The surface that this nanobody covers is a shallow, mostly greasy patch built from helices and a short connecting loop. Oily side chains fill the middle, while charged and hydroxyl-bearing residues dot the edges. The target is an excisionase family DNA binding protein from Pseudonocardiaceae, and the sequence shown may be just one domain of it. Every structure and every binding outcome described here was computed; none was measured in a laboratory.

Target sequence: MSLEVLNNSIRDDRVEPEDEPCRTDLPRPIVLTVKEACQVLRISRWTLYDLIRARAIETITIGRSRRIPVSSVSKYIERRLAEDLQ

Starting nanobody sequence: QVQLQESGGGLVQAGGSLRLSCAASGHTEGINYMGWFRQAPGKEREFVGAIIILVGYTSYADSVKDRFTISRDNAKNTVYLEMNNLKPEDTAVYYCAALVSREDDSGPDRFIAYWGQGTQVTVSS

Modelled complex:
């Protein structure tokens, strides 16, 4: 598993010309699949679901699929670093 | 083990700019996240901003949003904090932090935090 594969899932170059579906200036959120979130955090799927059940990481549903906003991962990591200060 | 070294701190006039660097060395391939925290005299250390290494996502505290920018030099295991339009309330010791996952464990206790020694930023009025 490589950084390039995950980066392509999040910062896909094909987004540039065609992925702006309308003329709005609102940013689209960057979201991860469950597998990608596990890769970013270097945790098992079981641990990720434990964190989700504990509300430590917020998620959304797109269709039938769970997605994890990159912002949720970032907030979790920020909290873990802040807790290390204690 | 990961070692973090901050540099680039100093004295600057209000409205000025300063760029901090944080160089990571040692066993750096496990670093998930690098960020900046700061501590003003008599206050708790607070979040400034961070980057998720694998995906390049940056986030910032509301107080510094639009004034501070984090970037990374992919070749050097170095992140930068570019600080613009500095204010006296930005005066603090700035610390680099990294979060590393243990590759042989699972569960919420697997993360290890590393901190730099800090670099002083002083913004004069």
């Amino acid at each position: 598993m490589s950084l390039e594969v995950l980066n392509n899932s999040i910062r896909d170059d094909r987004v540039e010309p065609e992925d702006e579906p309308c003329r709005t200036d609102l940013p689209r959120p960057i979201v991860l699949t469950v597998k990608e979130a596990c890769q970013v955090l270097r945790i098992s799927r079981w641990t990720l679901y434990d964190l989700i059940r504990a509300r430590a990481i917020e998620t959304i549903t797109i269709g039938r699929s769970r997605r994890i906003p990159v912002s949720s991962v970032s907030k979790y990591i920020e909290r873990r670093l802040a807790e290390d200060l204690q | 083990q990961v070692q973090l070294q901050e540099s680039g701190g100093g004295l600057v006039q209000a409205g000025g700019s300063l760029r901090l660097s944080c160089a990571a060395s040692g066993h750096t391939e496990g670093i998930n996240y690098m960020g900046w925290f700061r501590q003003a005299p008599g206050k708790e250390r607070e979040f400034v901003g961070a980057i998720i290494i694998l995906v390049g996502y940056t986030s910032y505290a509301d107080s510094v949003k639009d004034r501070f920018t984090i970037s990374r030099d992919n070749a050097k295991n170095t992140v930068y904090l570019e600080m613009n339009n500095l204010k006296p309330e930005d005066t603090a010791v700035y610390y680099c932090a990294a979060l590393v996952s243990r590759e042989d464990d699972s569960g919420p206790d697997r993360f290890i935090a590393y901190w730099g020694q800090g670099t002083q930023v002083t913004v004069s009025s």

Residues are numbered sequentially along each chain as shown, not by an antibody numbering scheme. On the target, I77 and L81 sit on one helix with S74, E78 and D84, while V40 and L41 lead into a loop holding R42, I43 and S44. The starting nanobody met them with all three CDRs. In CDR1, Y33 lay against I77 and L81. In CDR2, I52, L54 and Y57 covered V73, V40 and V70, and S59 hydrogen-bonded to S74. In CDR3, L99 and F111 took up much of the greasy centre. Swaps were tried on the parent sequence, meaning the best design so far, and were carried forward only when predicted binding improved.

The first design combined E29P in CDR1 with S59V in CDR2. Judged against the parent sequence, the E29P/S59V variant's predicted hold on the target was much looser. The backbone of E29 had hydrogen-bonded to target R42, and the side chain of S59 to target S74. Both bonds disappeared, leaving P29 and V59 with only glancing contact. Proline also stiffens a backbone, which may have disturbed CDR1, but the pair doesn't show which swap cost more.

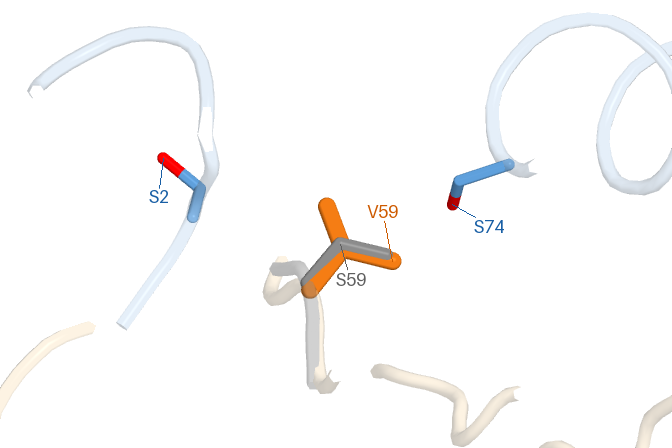
S59V in CDR2, drawn with target residues S2 and S74; the old side chain is gray, the new one orange and the target blue. The close-ups each come from a single predicted structure, whose polar contacts are dashed; some don't hold up in repeat predictions, and the text doesn't count them.

Next came L99F, in the middle of CDR3. The L99F mutant was predicted to bind the target more avidly than the parent sequence, and it became the new parent. L99 had packed against target I77 and L81; F99 kept both and added R80. Elsewhere, binder E103 formed a salt bridge with target R42, while the backbone bond from E29 to R42 was lost. The likely reason for the gain is that a broad aromatic ring covers more of this greasy surface than leucine does.

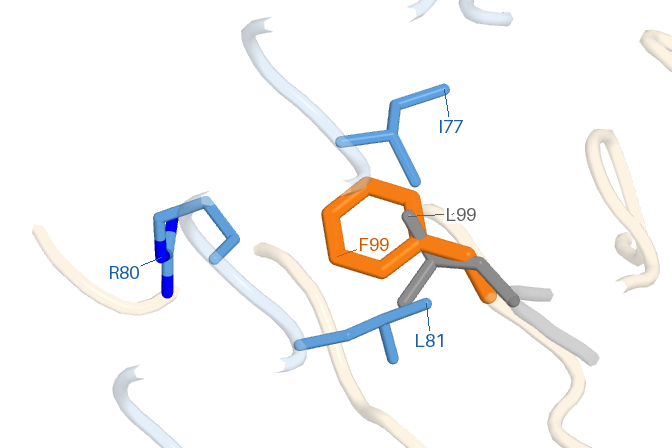
L99F in CDR3, drawn with target residues I77, R80 and L81.

A113P changed a small residue near the end of CDR3. A113P in the binder, when compared with the parent sequence, produced looser predicted binding. Alanine had rested against target D84, and so did proline, so the contacts don't explain the loss. Proline's rigidity may have suited this stretch of the loop poorly.

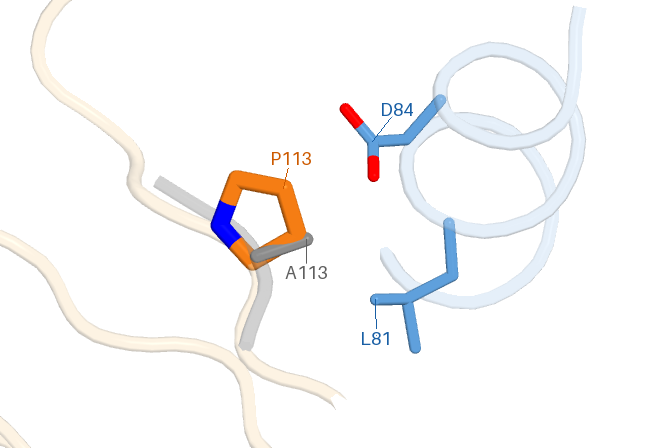
A113P in CDR3, drawn with target residues L81 and D84.

I52Y placed a large aromatic residue in CDR2. Judged against the parent sequence, the I52Y variant's predicted hold on the target was much looser. I52 had packed on target V73 and S74. Y52 touched V40, V73 and I77 and hydrogen-bonded to S74, which looks like a gain when viewed alone. Its neighbors shifted, however: Y57 lost its packing on S71 and S74, and L54 moved off V40 and onto R42. Tyrosine's extra bulk probably displaced side chains that had fitted well around isoleucine.

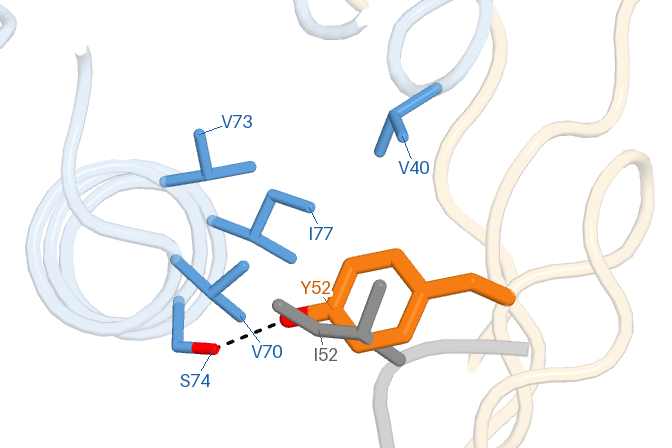
I52Y in CDR2, drawn with target residues V40, V70, V73, S74 and I77.

The following design paired two CDR3 swaps, F111Y and A113R. The F111Y/A113R mutant was predicted to bind the target less avidly than the parent sequence. F111 had packed on target I43, Y76 and R80, but Y111 only grazed Y76 and R80. R113 gained a salt bridge with D84 and a hydrogen bond to the backbone of R80, yet it also brought its positive charge close to that of R80. Binder W115 lost its hydrogen bond to D84, and N32 gained one to the backbone of V40. Tyrosine's polar hydroxyl may have suited the greasy patch less well, though the two swaps can't be separated.

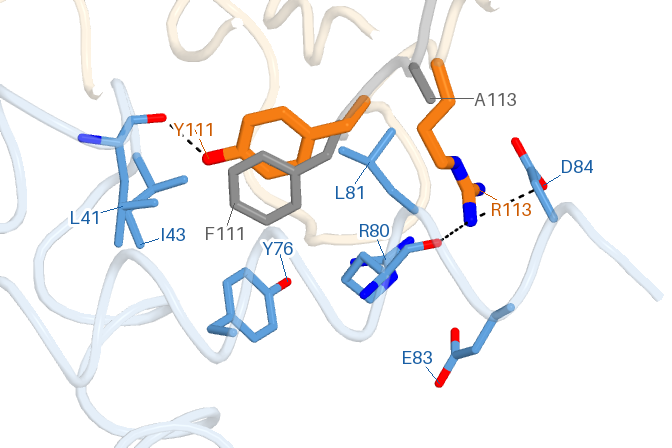
F111Y and A113R in CDR3, drawn with target residues L41, I43, Y76, R80, L81, E83 and D84.

G30Y and G56Y then replaced two glycines, one in CDR1 and one in CDR2. G30Y/G56Y in the binder, when compared with the parent sequence, produced equivalent predicted binding. Y30 packed on target R42, which G30 had merely brushed, but the salt bridge from binder E103 to the same arginine vanished. One change may have offset the other. Position 56 made only slight contact with R28 before and after.

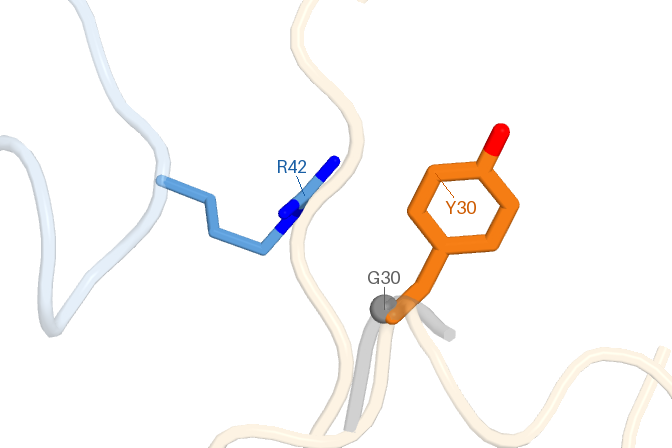
G30Y in CDR1, drawn with target residue R42 and with the old binder laid onto the new pose.

L54H in CDR2 was tried together with E103D in CDR3. Judged against the parent sequence, the L54H/E103D variant's predicted hold on the target was looser. L54 had covered target Q39 and V40, whereas H54 made no lasting contact. D103, one carbon shorter than glutamate, no longer formed the salt bridge with R42. Binder N32 did gain a hydrogen bond to the backbone of V40. Histidine is more polar than leucine and so probably a poorer partner for V40, but the pair leaves each swap's share unknown.

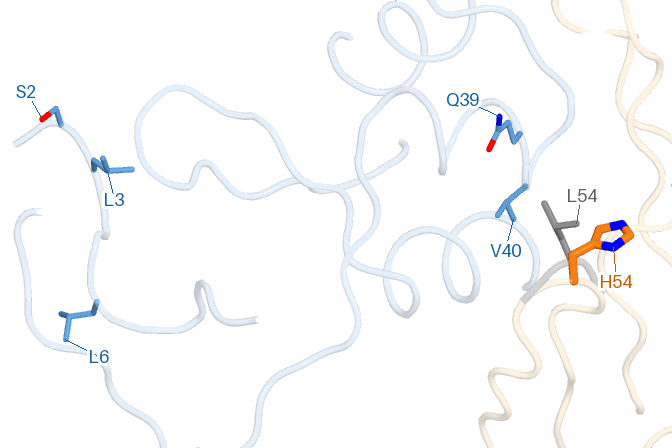
L54H in CDR2, drawn with target residues S2, L3, L6, Q39 and V40.

Another CDR2 design joined I52Y to L54F. The I52Y/L54F mutant was predicted to bind the target far less avidly than the parent sequence. Y52 packed on target S74 and I77 and hydrogen-bonded to the backbone of S74, while F54 left Q39 and V40 for R42. N32 and S101 of the binder picked up contacts with L41 and R42. Against that, Y57 lost its packing on S71 and S74, and S59 lost its hydrogen bond to S74. Crowding by tyrosine at position 52 is again a plausible cause, since I52Y alone had also dislodged Y57; the share due to L54F is unclear.

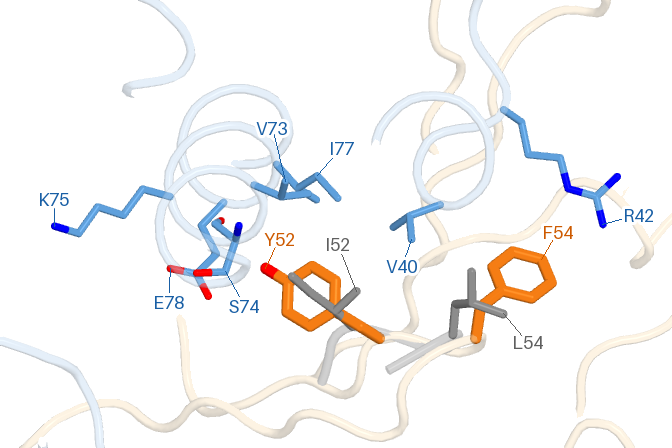
I52Y and L54F in CDR2, drawn with target residues V40, R42, V73, S74, K75, I77 and E78.

G56A added a single methyl group in CDR2. G56A in the binder, when compared with the parent sequence, produced equivalent predicted binding. G56 had only skimmed target R28, and A56 made no steady contact at all. A small change at the fringe of the interface probably had little to disturb.

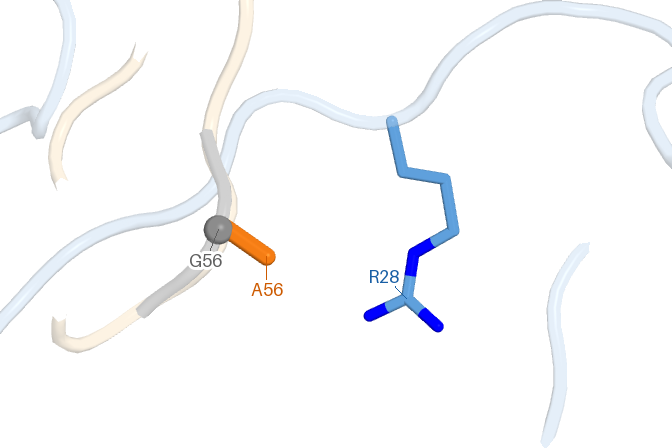
G56A in CDR2, drawn with target residue R28.

Y33I removed an aromatic ring from CDR1. Judged against the parent sequence, the Y33I variant's predicted hold on the target was much looser. Y33 had packed on both I77 and L81 of the target; I33 kept only I77. The E103 salt bridge with R42 went too, as did the packing of F111 on R80. New contacts from N32 and F111 to L41, and from N32 to the backbone of V40, evidently did not compensate in the prediction. Isoleucine probably covers too little of the helix here.

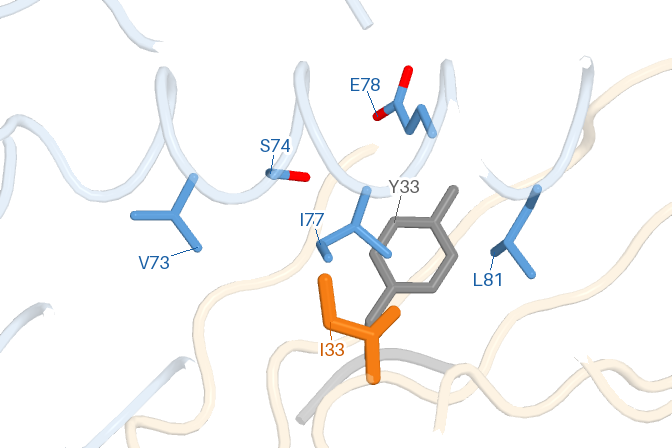
Y33I in CDR1, drawn with target residues V73, S74, I77, E78 and L81.

N32V in CDR1 and L54V in CDR2 were tested together. The N32V/L54V mutant was predicted to bind the target more avidly than the parent sequence, and both swaps were carried forward. N32 had hydrogen-bonded to the backbone of target L41; V32 packed on L41 and R42 instead. V54 left Q39 and V40 and lay against L6. Binder S101 gained a hydrogen bond to the backbone of R42, and F111 exchanged R80 for L41. Valine's oily side chain may simply suit L41 better than asparagine's polar one, but the contribution of each swap is unknown.

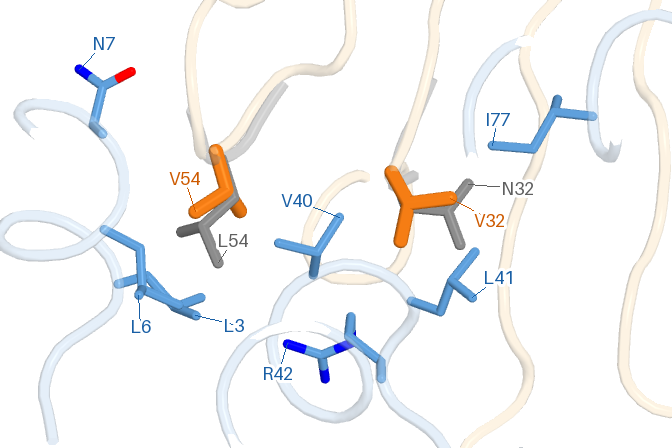
N32V in CDR1 and L54V in CDR2, drawn with target residues L3, L6, N7, V40, L41, R42 and I77.

With that new parent, G56Y and S59D were introduced in CDR2. G56Y/S59D in the binder, when compared with the parent sequence, produced equivalent predicted binding. Y56 found no steady partner, just like the glycine before it. S59 had hydrogen-bonded to target S74; D59 lost that bond and brought a negative charge near that of E78. The contacts suggest a penalty that the prediction didn't show, and they don't explain why.

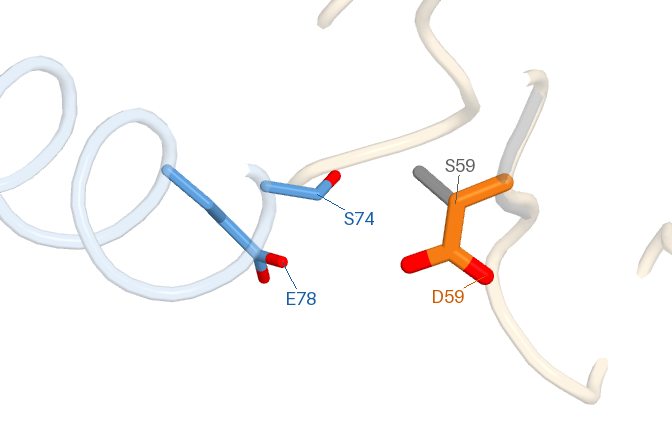
S59D in CDR2, drawn with target residues S74 and E78.

V55T made a modest change in CDR2. Judged against the parent sequence, the V55T variant's predicted hold on the target was neither firmer nor looser. V55 had only light contact with target N7, I10, V40 and V70, and T55 had equally light contact with L32, V40 and V70. Threonine is close to valine in size, which probably kept the surroundings much the same.

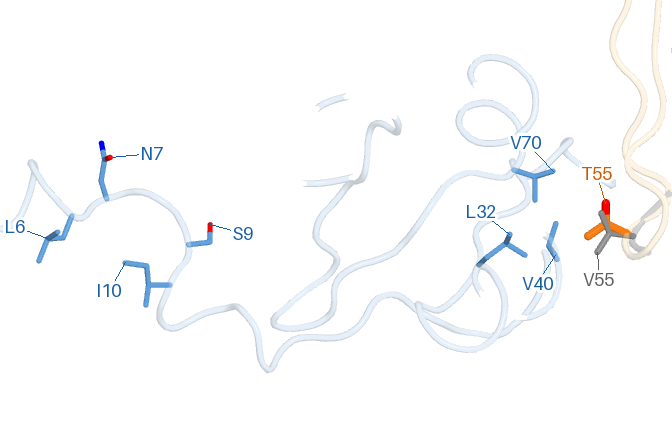
V55T in CDR2, drawn with target residues L6, N7, S9, I10, L32, V40 and V70.

F99I and F111L stripped two aromatic rings from CDR3. The F99I/F111L mutant was predicted to bind the target far less avidly than the parent sequence. I99 kept I77 and L81 but lost R80. L111 held on to Y76 and gave up L41 and I43, although its backbone gained a hydrogen bond to R80. Binder R110 also lost its packing on I43. The smaller side chains probably left more of the greasy surface uncovered, with the blame between them unresolved.

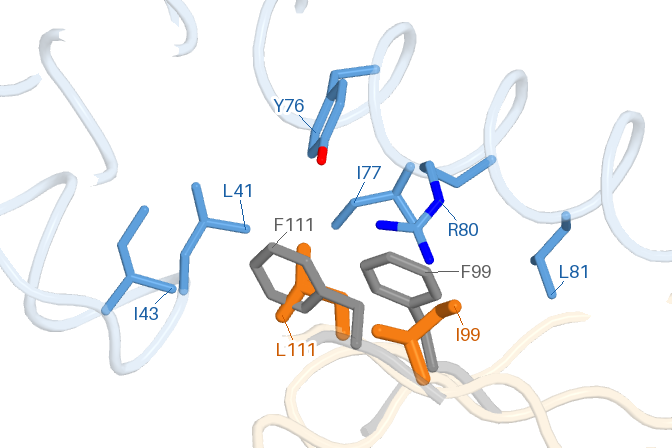
F99I and F111L in CDR3, drawn with target residues L41, I43, Y76, I77, R80 and L81.

Y33W in CDR1 was joined with F99R in CDR3. Y33W/F99R in the binder, when compared with the parent sequence, produced much looser predicted binding. W33 still packed on target I77 and L81. R99 touched the same three residues as F99 and formed a salt bridge with D84, but its positive charge sat close to that of R80. D109 gained a salt bridge with R80, while W115 lost its bond to D84 and R110 its packing on I43. Repulsion between R99 and R80 may have contributed, though Y33W can't be cleared.

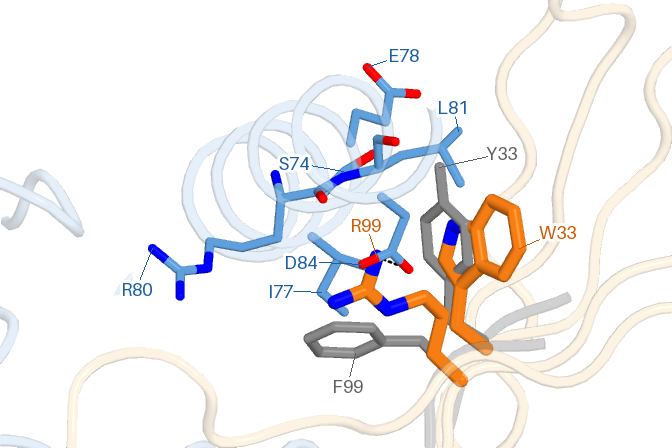
Y33W in CDR1 and F99R in CDR3, drawn with target residues S74, I77, E78, R80, L81 and D84.

S101N and D105Q both altered polar residues in CDR3. Judged against the parent sequence, the S101N/D105Q variant's predicted hold on the target was looser. N101 kept the hydrogen bonds to the backbones of target L41 and R42 and added packing on R42. Q105 lost a faint contact with S44, and F111 lost its packing on Y76. Asparagine's larger size may have disturbed the loop, but the contacts don't settle it.

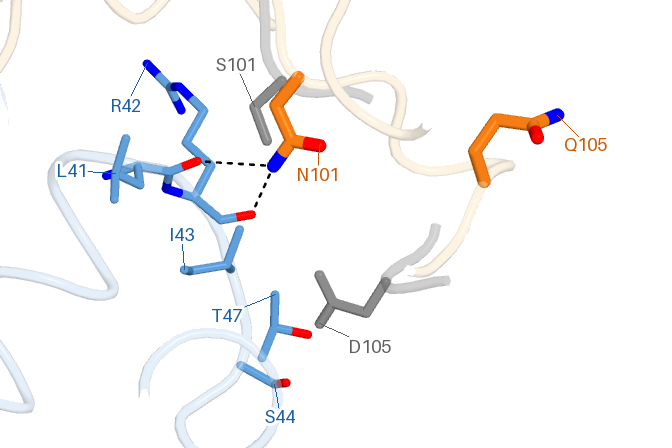
S101N and D105Q in CDR3, drawn with target residues L41, R42, I43, S44 and T47.

V32P in CDR1 was combined with Y57F in CDR2. The V32P/Y57F mutant was predicted to bind the target less avidly than the parent sequence. V32 had packed on L41 and R42, whereas P32 only brushed V40. F57 kept all of Y57's packing on V70, S71 and S74. Binder R110 lost its contact with I43. The visible damage points toward proline, a poor stand-in for valine here, but a cost from losing tyrosine's hydroxyl can't be excluded.

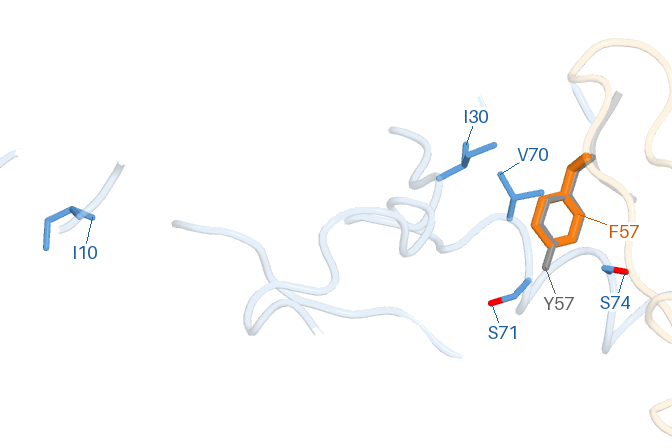
Y57F in CDR2, drawn with target residues I10, I30, V70, S71 and S74.

E29V in CDR1 was paired with A97Y in CDR3. E29V/A97Y in the binder, when compared with the parent sequence, produced much looser predicted binding. V29 gained a backbone hydrogen bond to target R42, and Y97 still packed on L81, as A97 had. Y33 also gained a bond to E78. Around them, however, F37 lost L81, I52 lost S74 and Y57 lost S71. The bulk of tyrosine at position 97 may have pushed these neighbors aside, though E29V may share the blame.

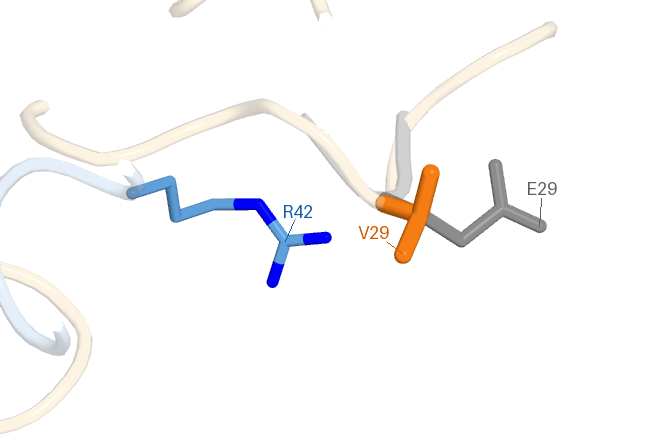
E29V in CDR1, drawn with target residue R42.

V54Y in CDR2 was tried with P108R in CDR3. Judged against the parent sequence, the V54Y/P108R variant's predicted hold on the target was firmer, and both swaps were kept. V54 had leaned on L6; Y54 packed on Q39 and V40. R108 made no steady contact, where P108 had only grazed R80. Nearby, D109 packed on I43 and hydrogen-bonded to both the side chain and the backbone of S44, while R110 lost I43. Tyrosine's larger surface probably helped cover V40, but the two swaps were never tested apart.

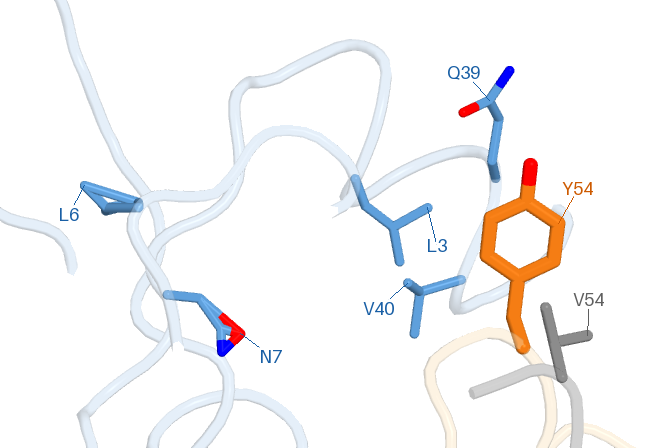
V54Y in CDR2, drawn with target residues L3, L6, N7, Q39 and V40.

That design was the overall best, predicted to bind far more strongly than the starting nanobody. It differed from the start by N32V, L54Y, L99F and P108R.

Final nanobody sequence: QVQLQESGGGLVQAGGSLRLSCAASGHTEGIVYMGWFRQAPGKEREFVGAIIIYVGYTSYADSVKDRFTISRDNAKNTVYLEMNNLKPEDTAVYYCAAFVSREDDSGRDRFIAYWGQGTQVTVSS

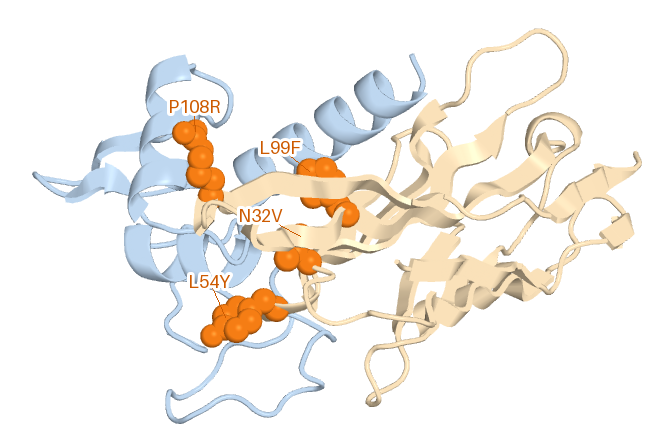
The whole final complex, with the target in pale blue, the binder in pale orange and the side chains that differ from the start as orange spheres.

For this target, the predictions favor a binder that lays broad, oily side chains over the helix around I77 and L81. Binder positions 33, 99 and 111 carry much of that contact. Position 33 favors an aromatic residue over isoleucine, and position 99 favors phenylalanine over leucine. At 111, phenylalanine remained the best choice, although its replacements were tested only alongside other swaps.

Around V40 and L41, valine at 32 and tyrosine at 54 belong to the best design, but both arrived in pairs, so their separate value is uncertain. Isoleucine at 52 is worth keeping, because tyrosine there was predicted to be costly even alone. Small residues also look preferable at 97 and 113; the evidence is clearest for avoiding proline at 113, and less certain for avoiding bulk at either position.

At the polar rim, S101 can bond to the backbones of L41 and R42, W115 to D84, and D109 to S44. These are contacts to preserve, though none was proved essential. A positive charge near R80 is a risk, since both designs that placed one there were predicted to be weaker, each with a second swap. Positions 55 and 56 tolerated change and offered little gain. The broader lesson is to judge a new contact together with its neighbors: several swaps gained a bond or a salt bridge, yet were still predicted to bind less well.